# Design review: an antibody Fv against a DUF35 protein

The target is a DUF35 domain-containing protein from Thermoprotei.

Target sequence: MVRVQVCRRCGRINLPFKYRCKCGSREFDYIEMNIEGTLVATTKIFITPKGYPSPLLVGLVDAGNLKLLVRLEEEAPVGNVIEVVQADGGVLVGRPKKLVTDGS

Starting Fv, with heavy (HC) and light (LC) chains each numbered sequentially: VH: EVQLEESGPELVKPGASVKISCKASGYIFKLYPMNWLRQKPGQGLEWIGWVKISKTNLNEKFKDKATLTADTSSSIVYMHLSSLTSDDNAVYFCTRTNEEGALLYWGEGTLLTVSS VL: DILMTQTPLSLPVSLGDQASISCRSSQSLLNDFGDNLLEWYLQKPGQSPTLLIYKASNRASGVPDRFSGSGSGTDFTLKISRVEAEDLGVYYCFQSATDTPTFGAGTKLEVK

The predicted pose of the binder on its target:
């Protein structure tokens, strides 16, 4: 679940939170929602802060009007569906979506 | 590709209610509001409102006429119209905005006819 | 609610003519980001509307360059430099600058 801002005027989802929506409104509701998107870019960061693994997996997730930079839990190919969750401290974490196939 | 599939035409008696649906595909349904518009015969367009999950923005003109709901599991939005009269005769469109907030994707429209 | 006044309500033309349609809003449509939240739509008979112009002057993808939008604040114009048969129909201006978006009454572009 990710806590997002929903504009009361136009219904646009905002993340990160904004003072003023693109439509000009300052009135928002806040909801928790599951966010899924398509992985459009990925990279590895080898020089990481203390306490972080090396390499640190980073992905750019396209979720409509949201472009989200996430820490990937595991490697995934570009085009994969990524579930976005919010970890402690507000960090966005991307989980490659588990395919549910009971045969084809 | 984004597709919006509206329910078929409705013929109803005065005083009844009707529920019109719009099934969305080709995008992540819950990320965008779905708008509803009305066009009476030979007349212009009116904005009714939008629905997103459990949030709505409804034109005050329609507060006692229309109720907008969404089923995110099926990617369907609904518009419930109550206490129908011939004043409700119209084509009803569902439409979704592009990334700039303009109404780019349109359903084919649902014709509602209220007759005695 | 913002009143959107279109003129003329009917515009007969010969094919190949220039056409000009006016839209006036009762309040400014300019937001704090410098965008005029005004759109133009064309509805051909028996069809759903199609987007032509957004933010007063930006053509939507696939819209021919003979269509141009201009204006700011309360006064807006749609121009068609050379009218073709496929351009016939009803043109609507639309504002999304407020909590209750509104359309103009429409301008019917038709052959003389």
């Amino acid at each position: 679940m990710v806590r997002v801002q929903v504009c009361r005027r136009c219904g646009r989802i905002n993340l990160p939170f904004k003072y003023r929506c693109k439509c000009g409104s300052r009135e928002f509701d806040y909801i928790e929602m599951n966010i899924e998107g398509t992985l459009v870019a990925t990279t590895k960061i080898f020089i990481t802060p203390k306490g972080y693994p090396s390499p640190l997996l980073v992905g750019l997730v396209d979720a409509g009007n949201l472009k989200l930079l996430v820490r990937l839990e595991e490697e995934a190919p570009v085009g994969n569906v990524i579930e976005v969750v919010q970890a402690d401290g507000g960090v966005l974490v991307g989980r490659p979506k588990k395919l549910v196939t009971d045969g084809s | 590709e984004v597709q919006l599939e509206e329910s078929g035409p409705e013929l109803v008696k005065p005083g009844a209610s009707v529920k019109i649906s719009c099934k969305a595909s080709g995008y992540i349904f819950k990320l965008y509001p779905m708008n509803w518009l009305r066009q009476k015969p030979g007349q212009g367009l009116e904005w009714i409102g939008w629905v997103k999950i459990s949030k709505t923005n409804l034109n005050e003109k329609f507060k006692d006429k229309a109720t907008l709901t969404a089923d995110t599991s099926s990617s369907i939005v609904y518009m419930h119209l109550s206490s129908l009269t011939s004043d409700d005769n119209a084509v009803y469109f569902c439409t979704r905005t592009n990334e700039e907030g303009a109404l780019l994707y349109w359903g084919e429209g649902t014709l509602l006819t209220v007759s005695s | 609610d913002i009143l959107m006044t279109q003129t003329p309500l009917s515009l007969p033309v010969s094919l190949g003519d220039q056409a000009s349609i006016s839209c006036r809003s009762s309040q400014s449509l300019l937001n704090d980001f410098g965008d005029n939240l005004l759109e133009w739509y064309l509805q051909k008979p028996g069809q759903s509307p199609t987007l032509l112009i957004y933010k007063a002057s930006n053509r939507a993808s696939g819209v021919p360059d003979r269509f141009s939008g201009s204006g700011s604040g309360t006064d807006f114009t749609l121009k068609i430099s050379r009218v073709e048969a496929e351009d016939l129909g009803v043109y609507y201006c639309f504002q999304s600058a407020t909590d209750t978006p509104t359309f103009g009454a429409g301008t019917k572009l038709e052959v003389k």

All structures and binding effects described here are computed predictions, not laboratory measurements.

## 1. HC I28W + LC D99N

HC I28W + LC D99N is predicted to boost binding, and both mutations carry forward. In CDR-H1, I28 only grazes target E36, whereas the larger W28 lies against E36, G37, A63 and V81. In CDR-L3, N99 trades a salt bridge to target R9 for a hydrogen bond and packing. Elsewhere, HC Y32 gains a hydrogen bond to the target N65 backbone, and HC K55 a salt bridge to target D29. The tryptophan's added coverage is a plausible cause, but neither mutation is tested alone.

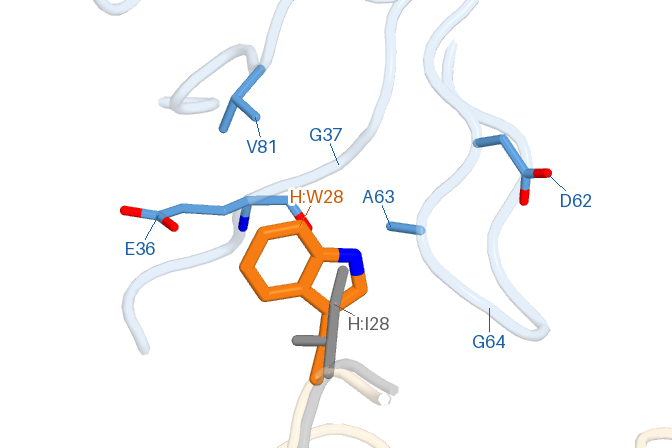
HC I28W near target E36, G37, A63 and V81, with the old side chain gray, the new one orange and target residues blue. Throughout, dashed lines are the polar contacts of just the one model drawn; the text goes by what most predictions agree on, which may be fewer bonds.

## 2. HC Y32H

HC Y32H ranks lower than the best design so far. The CDR-H1 tyrosine rests on target G64 and hydrogen-bonds to the N65 backbone; histidine only packs against N65, probably lacking the reach for that bond. The HC K55 salt bridge also disappears, and new packing elsewhere does not compensate.

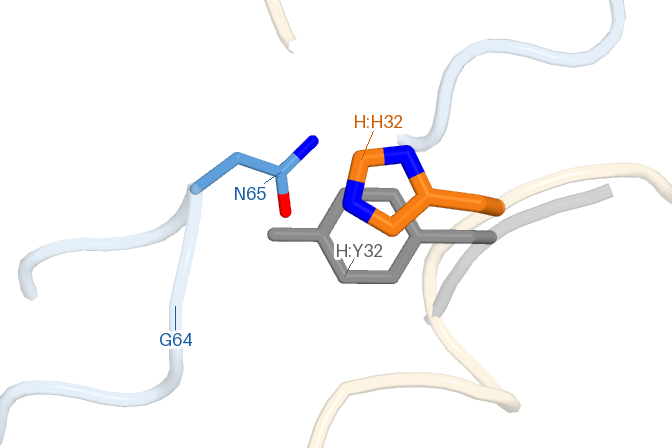
HC Y32H beside target G64 and N65.

## 3. LC F33W

LC F33W is predicted to be tolerated, without benefit, and is not kept. Either CDR-L1 ring contacts target R20 and K22. Tryptophan adds a hydrogen bond to the target C21 backbone and its neighbors gain contacts, but loss of the HC K55 salt bridge may offset these.

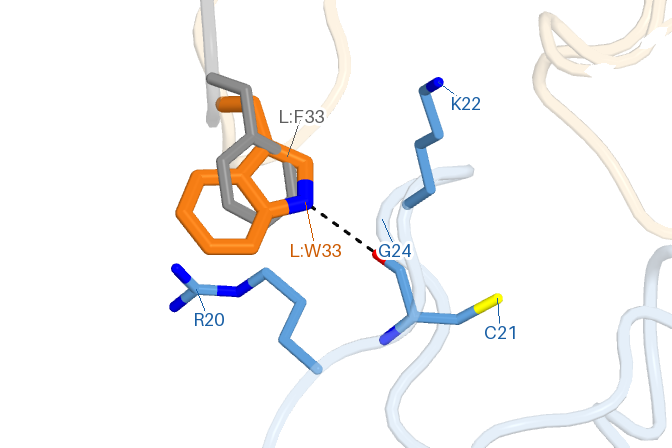
LC F33W with target R20, C21 and K22.

## 4. HC P33D + LC N99E

By the model, HC P33D + LC N99E is far less likely to bind. Beforehand, HC P33 sits against target G11 and LC N99 hydrogen-bonds to target R9. The candidate cannot be placed reliably, so its contacts are unknown. Burying a charge against G11 could be costly, though either mutation may contribute.

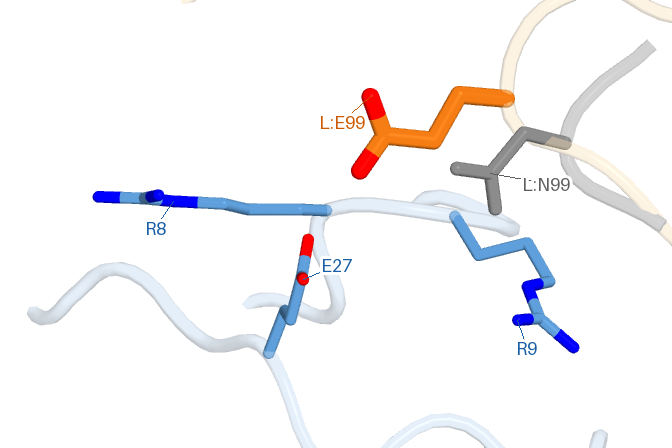
LC N99E near target R8, R9 and E27.

## 5. HC P33I + HC E99D

HC P33I + HC E99D is predicted to diminish binding. Isoleucine preserves the contact with target G11. In CDR-H3, the shorter D99 keeps its backbone hydrogen bond to target R12 and its packing against N65, but loses the bond to the N65 backbone. That loss may matter, although the isoleucine's effect cannot be separated from it.

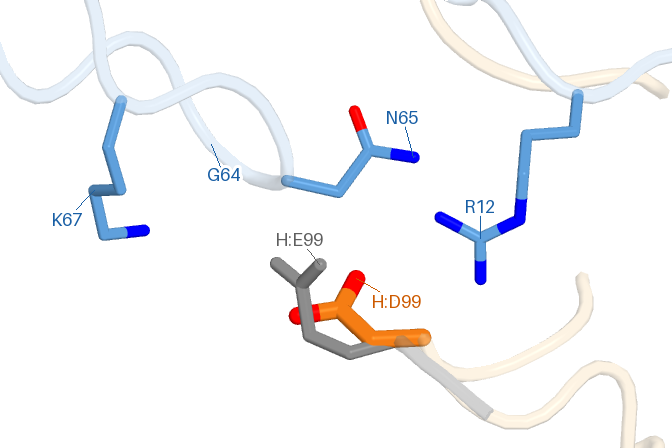
HC E99D with target R12, G64 and N65.

## 6. LC D32S

LC D32S ranks level with the best design so far, so D32 stays. In CDR-L1, serine replaces the salt bridge to target R20 with a hydrogen bond and retains the packing. A neutral polar contact seems sufficient here.

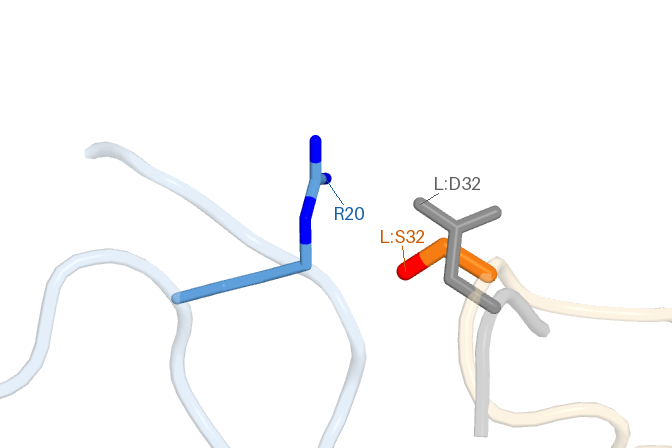
LC D32S beside target R20.

## 7. HC N57W + LC F33W

HC N57W + LC F33W is predicted to destabilize the complex severely. In CDR-H2, N57 hydrogen-bonds to the target R9 backbone, while LC F33 contacts target R20 and K22; after mutation, no dependable arrangement emerges. Because LC F33W alone is tolerated, HC N57W is the likely cause, perhaps by forcing a bulky ring into a close polar contact.

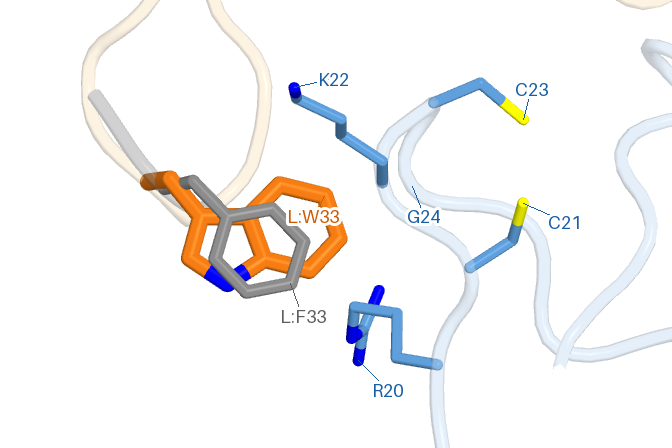
LC F33W, overlaid on the earlier design's pose, near target R20, C21 and K22.

## 8. HC K52L

HC K52L is predicted to be advantageous and carries forward. Both CDR-H2 side chains touch target V6 and I13, and HC L31 now also meets target M33. Leucine probably suits these nonpolar strand residues because it covers them without bringing a charge along.

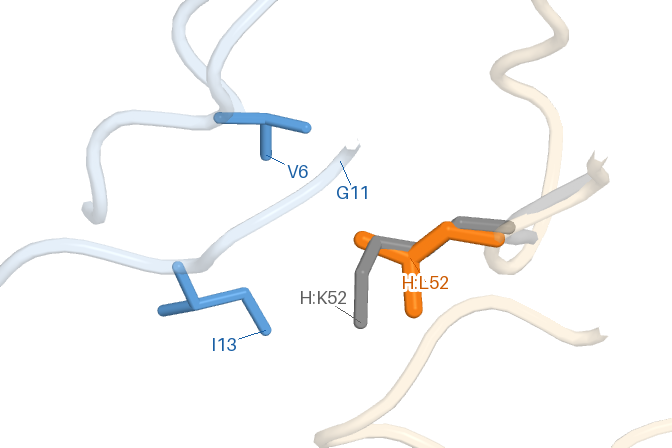
HC K52L against target V6, G11 and I13.

## 9. HC P33T + HC W50I

HC P33T + HC W50I ranks far lower. Threonine still meets target G11. In CDR-H2, however, W50 spans target R9, C10 and G11 and hydrogen-bonds to the R9 backbone, while isoleucine reaches only C10. HC K30 also loses its bond to the target N34 backbone. Removing the indole ring is the likelier explanation, though it is not isolated.

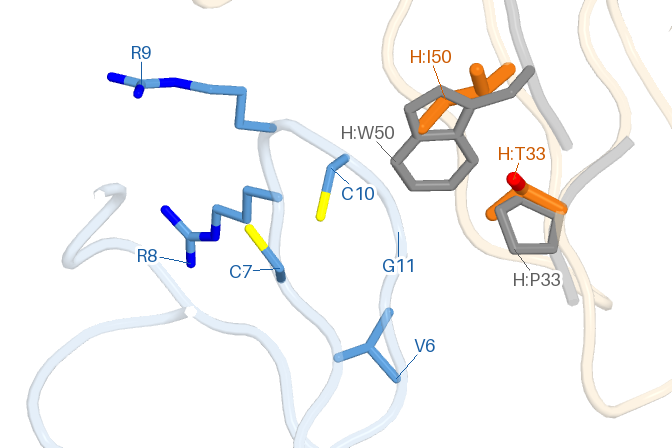
HC P33T + HC W50I near target R9, C10 and G11.

## 10. HC I53T + LC D32T

Predicted binding is essentially unchanged by HC I53T + LC D32T, and neither is kept. HC position 53 only skims target I31 and M33 with either residue. LC T32 hydrogen-bonds to target R20 in place of the salt bridge and packing. HC K30 and L31 lose contact with target M33, at no evident net cost.

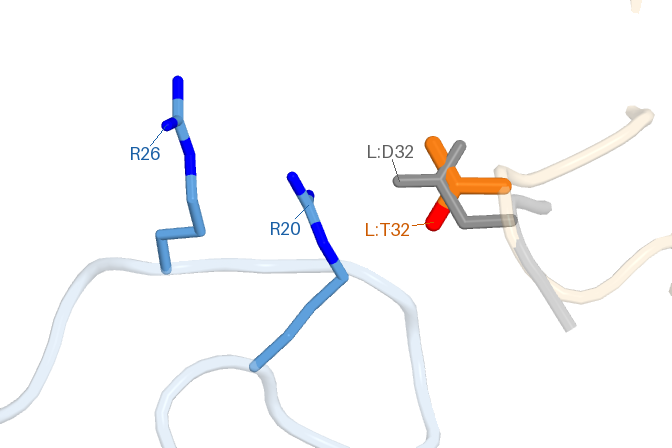
LC D32T with target R20 and R26.

## 11. HC L31M

With HC L31M, the model finds the Fv more likely to bind, making it the best design so far. This CDR-H1 side chain shifts from target M33 and A63 to I13 and L66. The longer, flexible methionine may fit better into the nonpolar patch that HC L52 also touches.

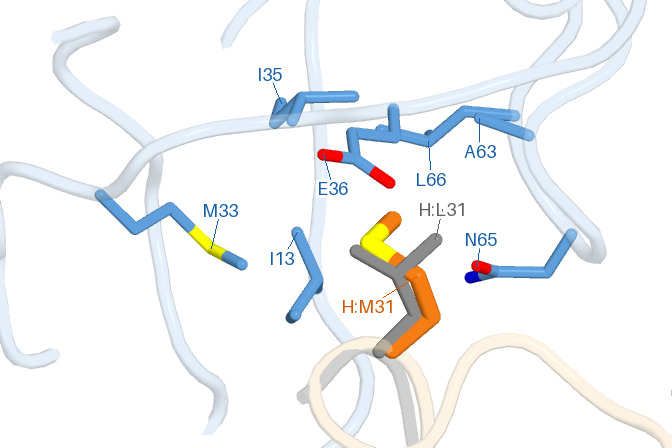
HC L31M among target I13, M33, A63 and L66.

## 12. LC L37I

LC L37I ranks about the same and is set aside. The CDR-L1 leucine touches target C23, whereas isoleucine makes no consistent contact, suggesting that this packing contributes little.

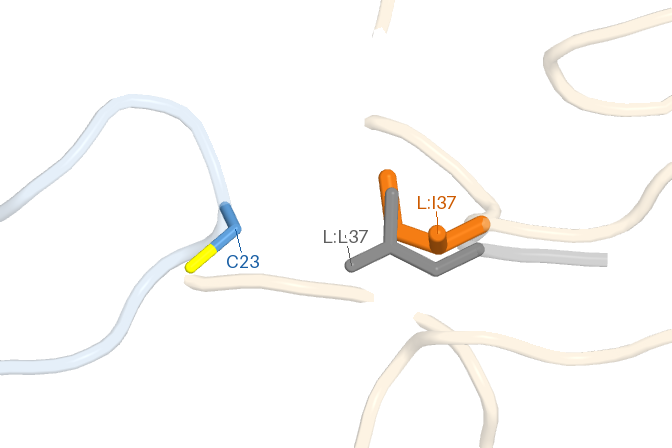
LC L37I near target C23.

## 13. HC Y32S

HC Y32S is predicted to be damaging. Serine hardly reaches target N65, giving up both the G64 packing and the backbone hydrogen bond, and the HC K55 salt bridge is lost again. Together with the histidine result, this suggests that the site needs tyrosine's long ring and terminal hydroxyl.

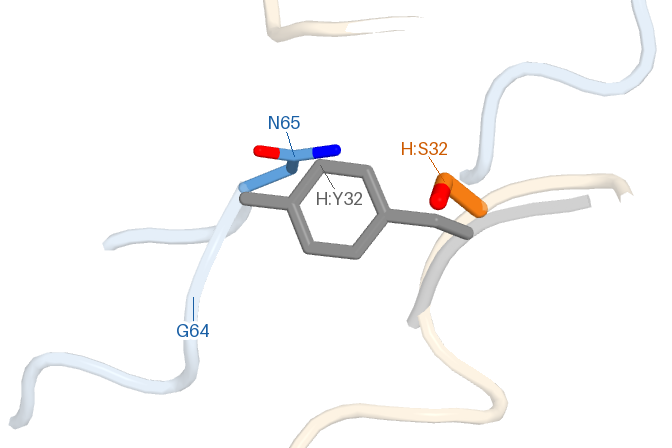
HC Y32S beside target G64 and N65.

## 14. LC N31Q

LC N31Q is predicted to be neutral, so N31 remains. The CDR-L1 asparagine only brushes target K22, C23 and G24, and glutamine's extra length brings no firmer contact.

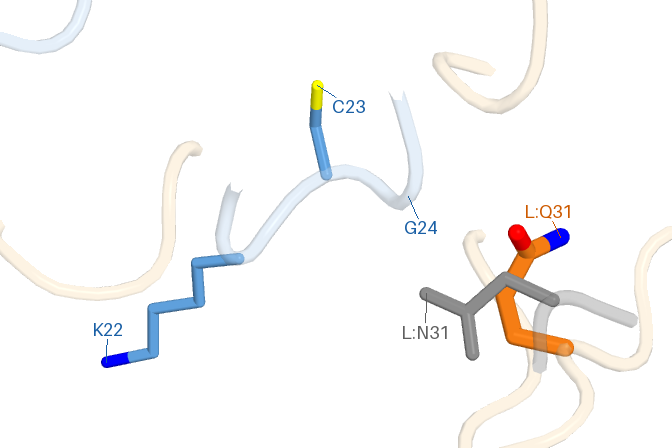
LC N31Q near target K22, C23 and G24.

## 15. HC L52E + LC N99Q

HC L52E + LC N99Q is predicted to diminish binding sharply. Glutamate keeps contact with target I13 but loses V6, while glutamine leaves target R9 to hydrogen-bond with the R8 backbone. A penalty for charge on the nonpolar patch would agree with leucine outranking lysine, but the LC mutation may share responsibility.

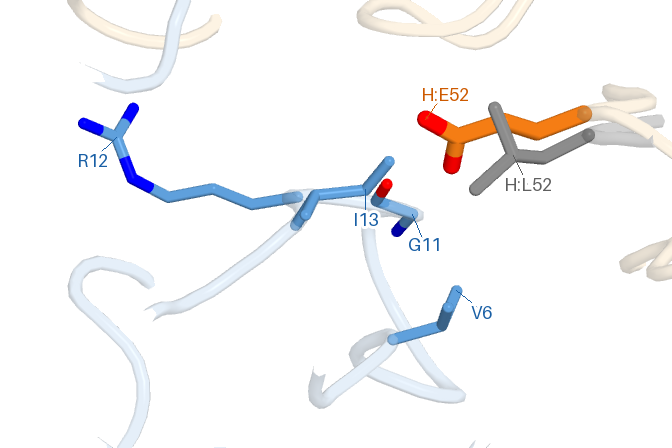
HC L52E against target V6 and I13.

## 16. LC N31M

LC N31M leaves the ranking about where it is and is not adopted. Like asparagine, methionine makes only glancing contact with target C23 and G24. Some packing against target R9, K22 and N65 is lost elsewhere, and the contacts do not explain why this costs so little.

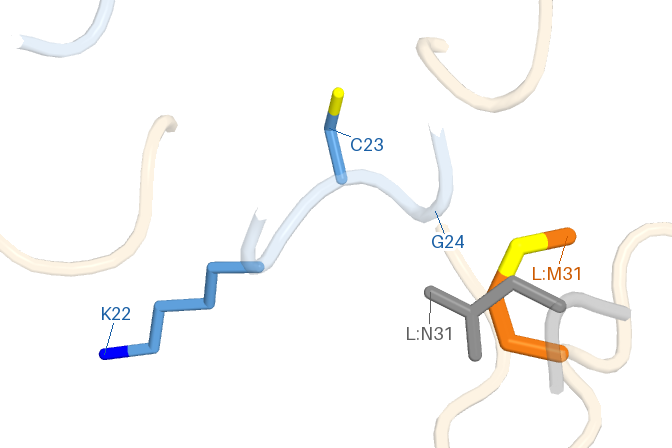
LC N31M near target K22, C23 and G24.

## 17. LC T98V

LC T98V is predicted to be tolerated but brings no gain, so T98 stays. Both similarly sized CDR-L3 residues sit at the fringe of target R9, where the hydroxyl appears unnecessary.

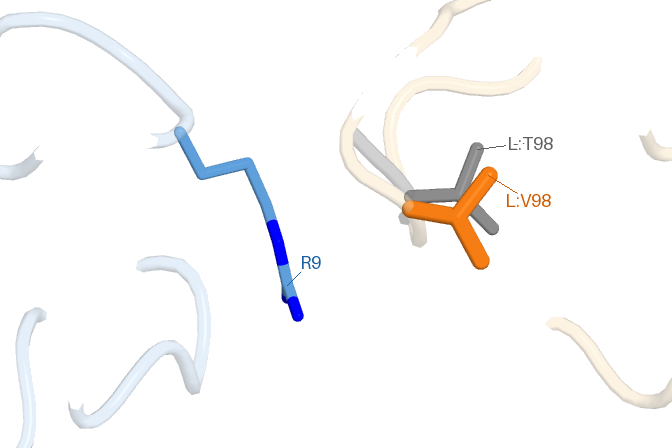
LC T98V beside target R9.

## 18. HC P33A + LC N99S

HC P33A + LC N99S ranks on a par with the best design so far and is not kept. The smaller residues largely give up their respective contacts with target G11 and R9. Those contacts therefore look dispensable, and earlier losses involving these positions may reflect the introduced side chains or their partner mutations.

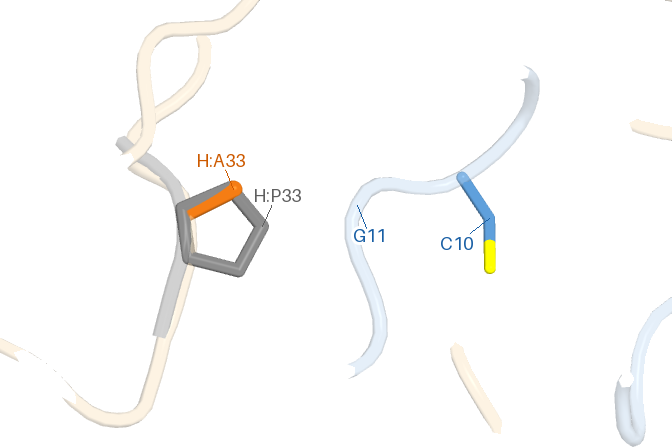
HC P33A near target C10 and G11.

## The final design and what the target wants

The overall best is candidate 11, carrying HC I28W + HC L31M + HC K52L + LC D99N. It ranks far higher than the starting Fv, and its interface is predicted with confidence.

Final sequences: VH: EVQLEESGPELVKPGASVKISCKASGYWFKMYPMNWLRQKPGQGLEWIGWVLISKTNLNEKFKDKATLTADTSSSIVYMHLSSLTSDDNAVYFCTRTNEEGALLYWGEGTLLTVSS VL: DILMTQTPLSLPVSLGDQASISCRSSQSLLNDFGDNLLEWYLQKPGQSPTLLIYKASNRASGVPDRFSGSGSGTDFTLKISRVEAEDLGVYYCFQSATNTPTFGAGTKLEVK

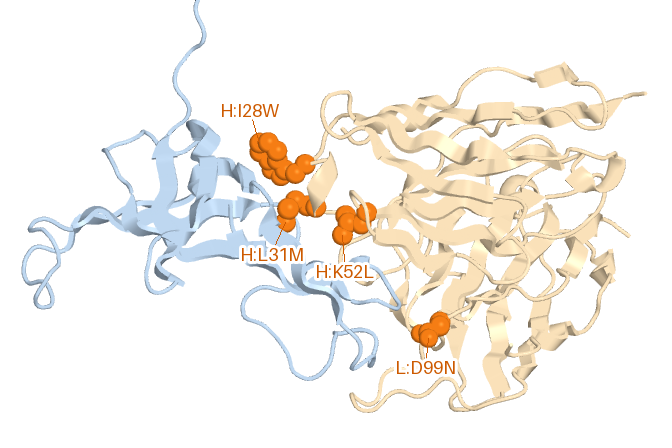
The whole final complex, with the target pale blue, the binder pale orange and mutated side chains as orange spheres.

The predictions favor an interface carried mainly by CDR-H1 and CDR-H2. Nonpolar side chains suit target V6, I13 and L66, with HC L52 and M31 each supported by a single mutation. A broad ring at HC 28 covers the surface around target A63 and V81, although its gain is seen only alongside LC D99N.

The model also favors side chains that hydrogen-bond to the target backbone: tyrosine at HC 32 for target N65 and, on evidence from paired mutations, tryptophan at HC 50 and compact asparagine at HC 57 for target R9. Glutamate is the safer choice at HC 99, as is proline or alanine at HC 33.

The LC is more permissive. Position 32 accepts small polar residues, position 33 accepts either aromatic tried, and mutations at 31, 37 and 98 change little. The predictions argue against shortening HC Y32 or placing charge at HC 52 and, less directly, against shrinking HC W50, adding bulk at HC 57, or putting charged or branched residues at HC 33.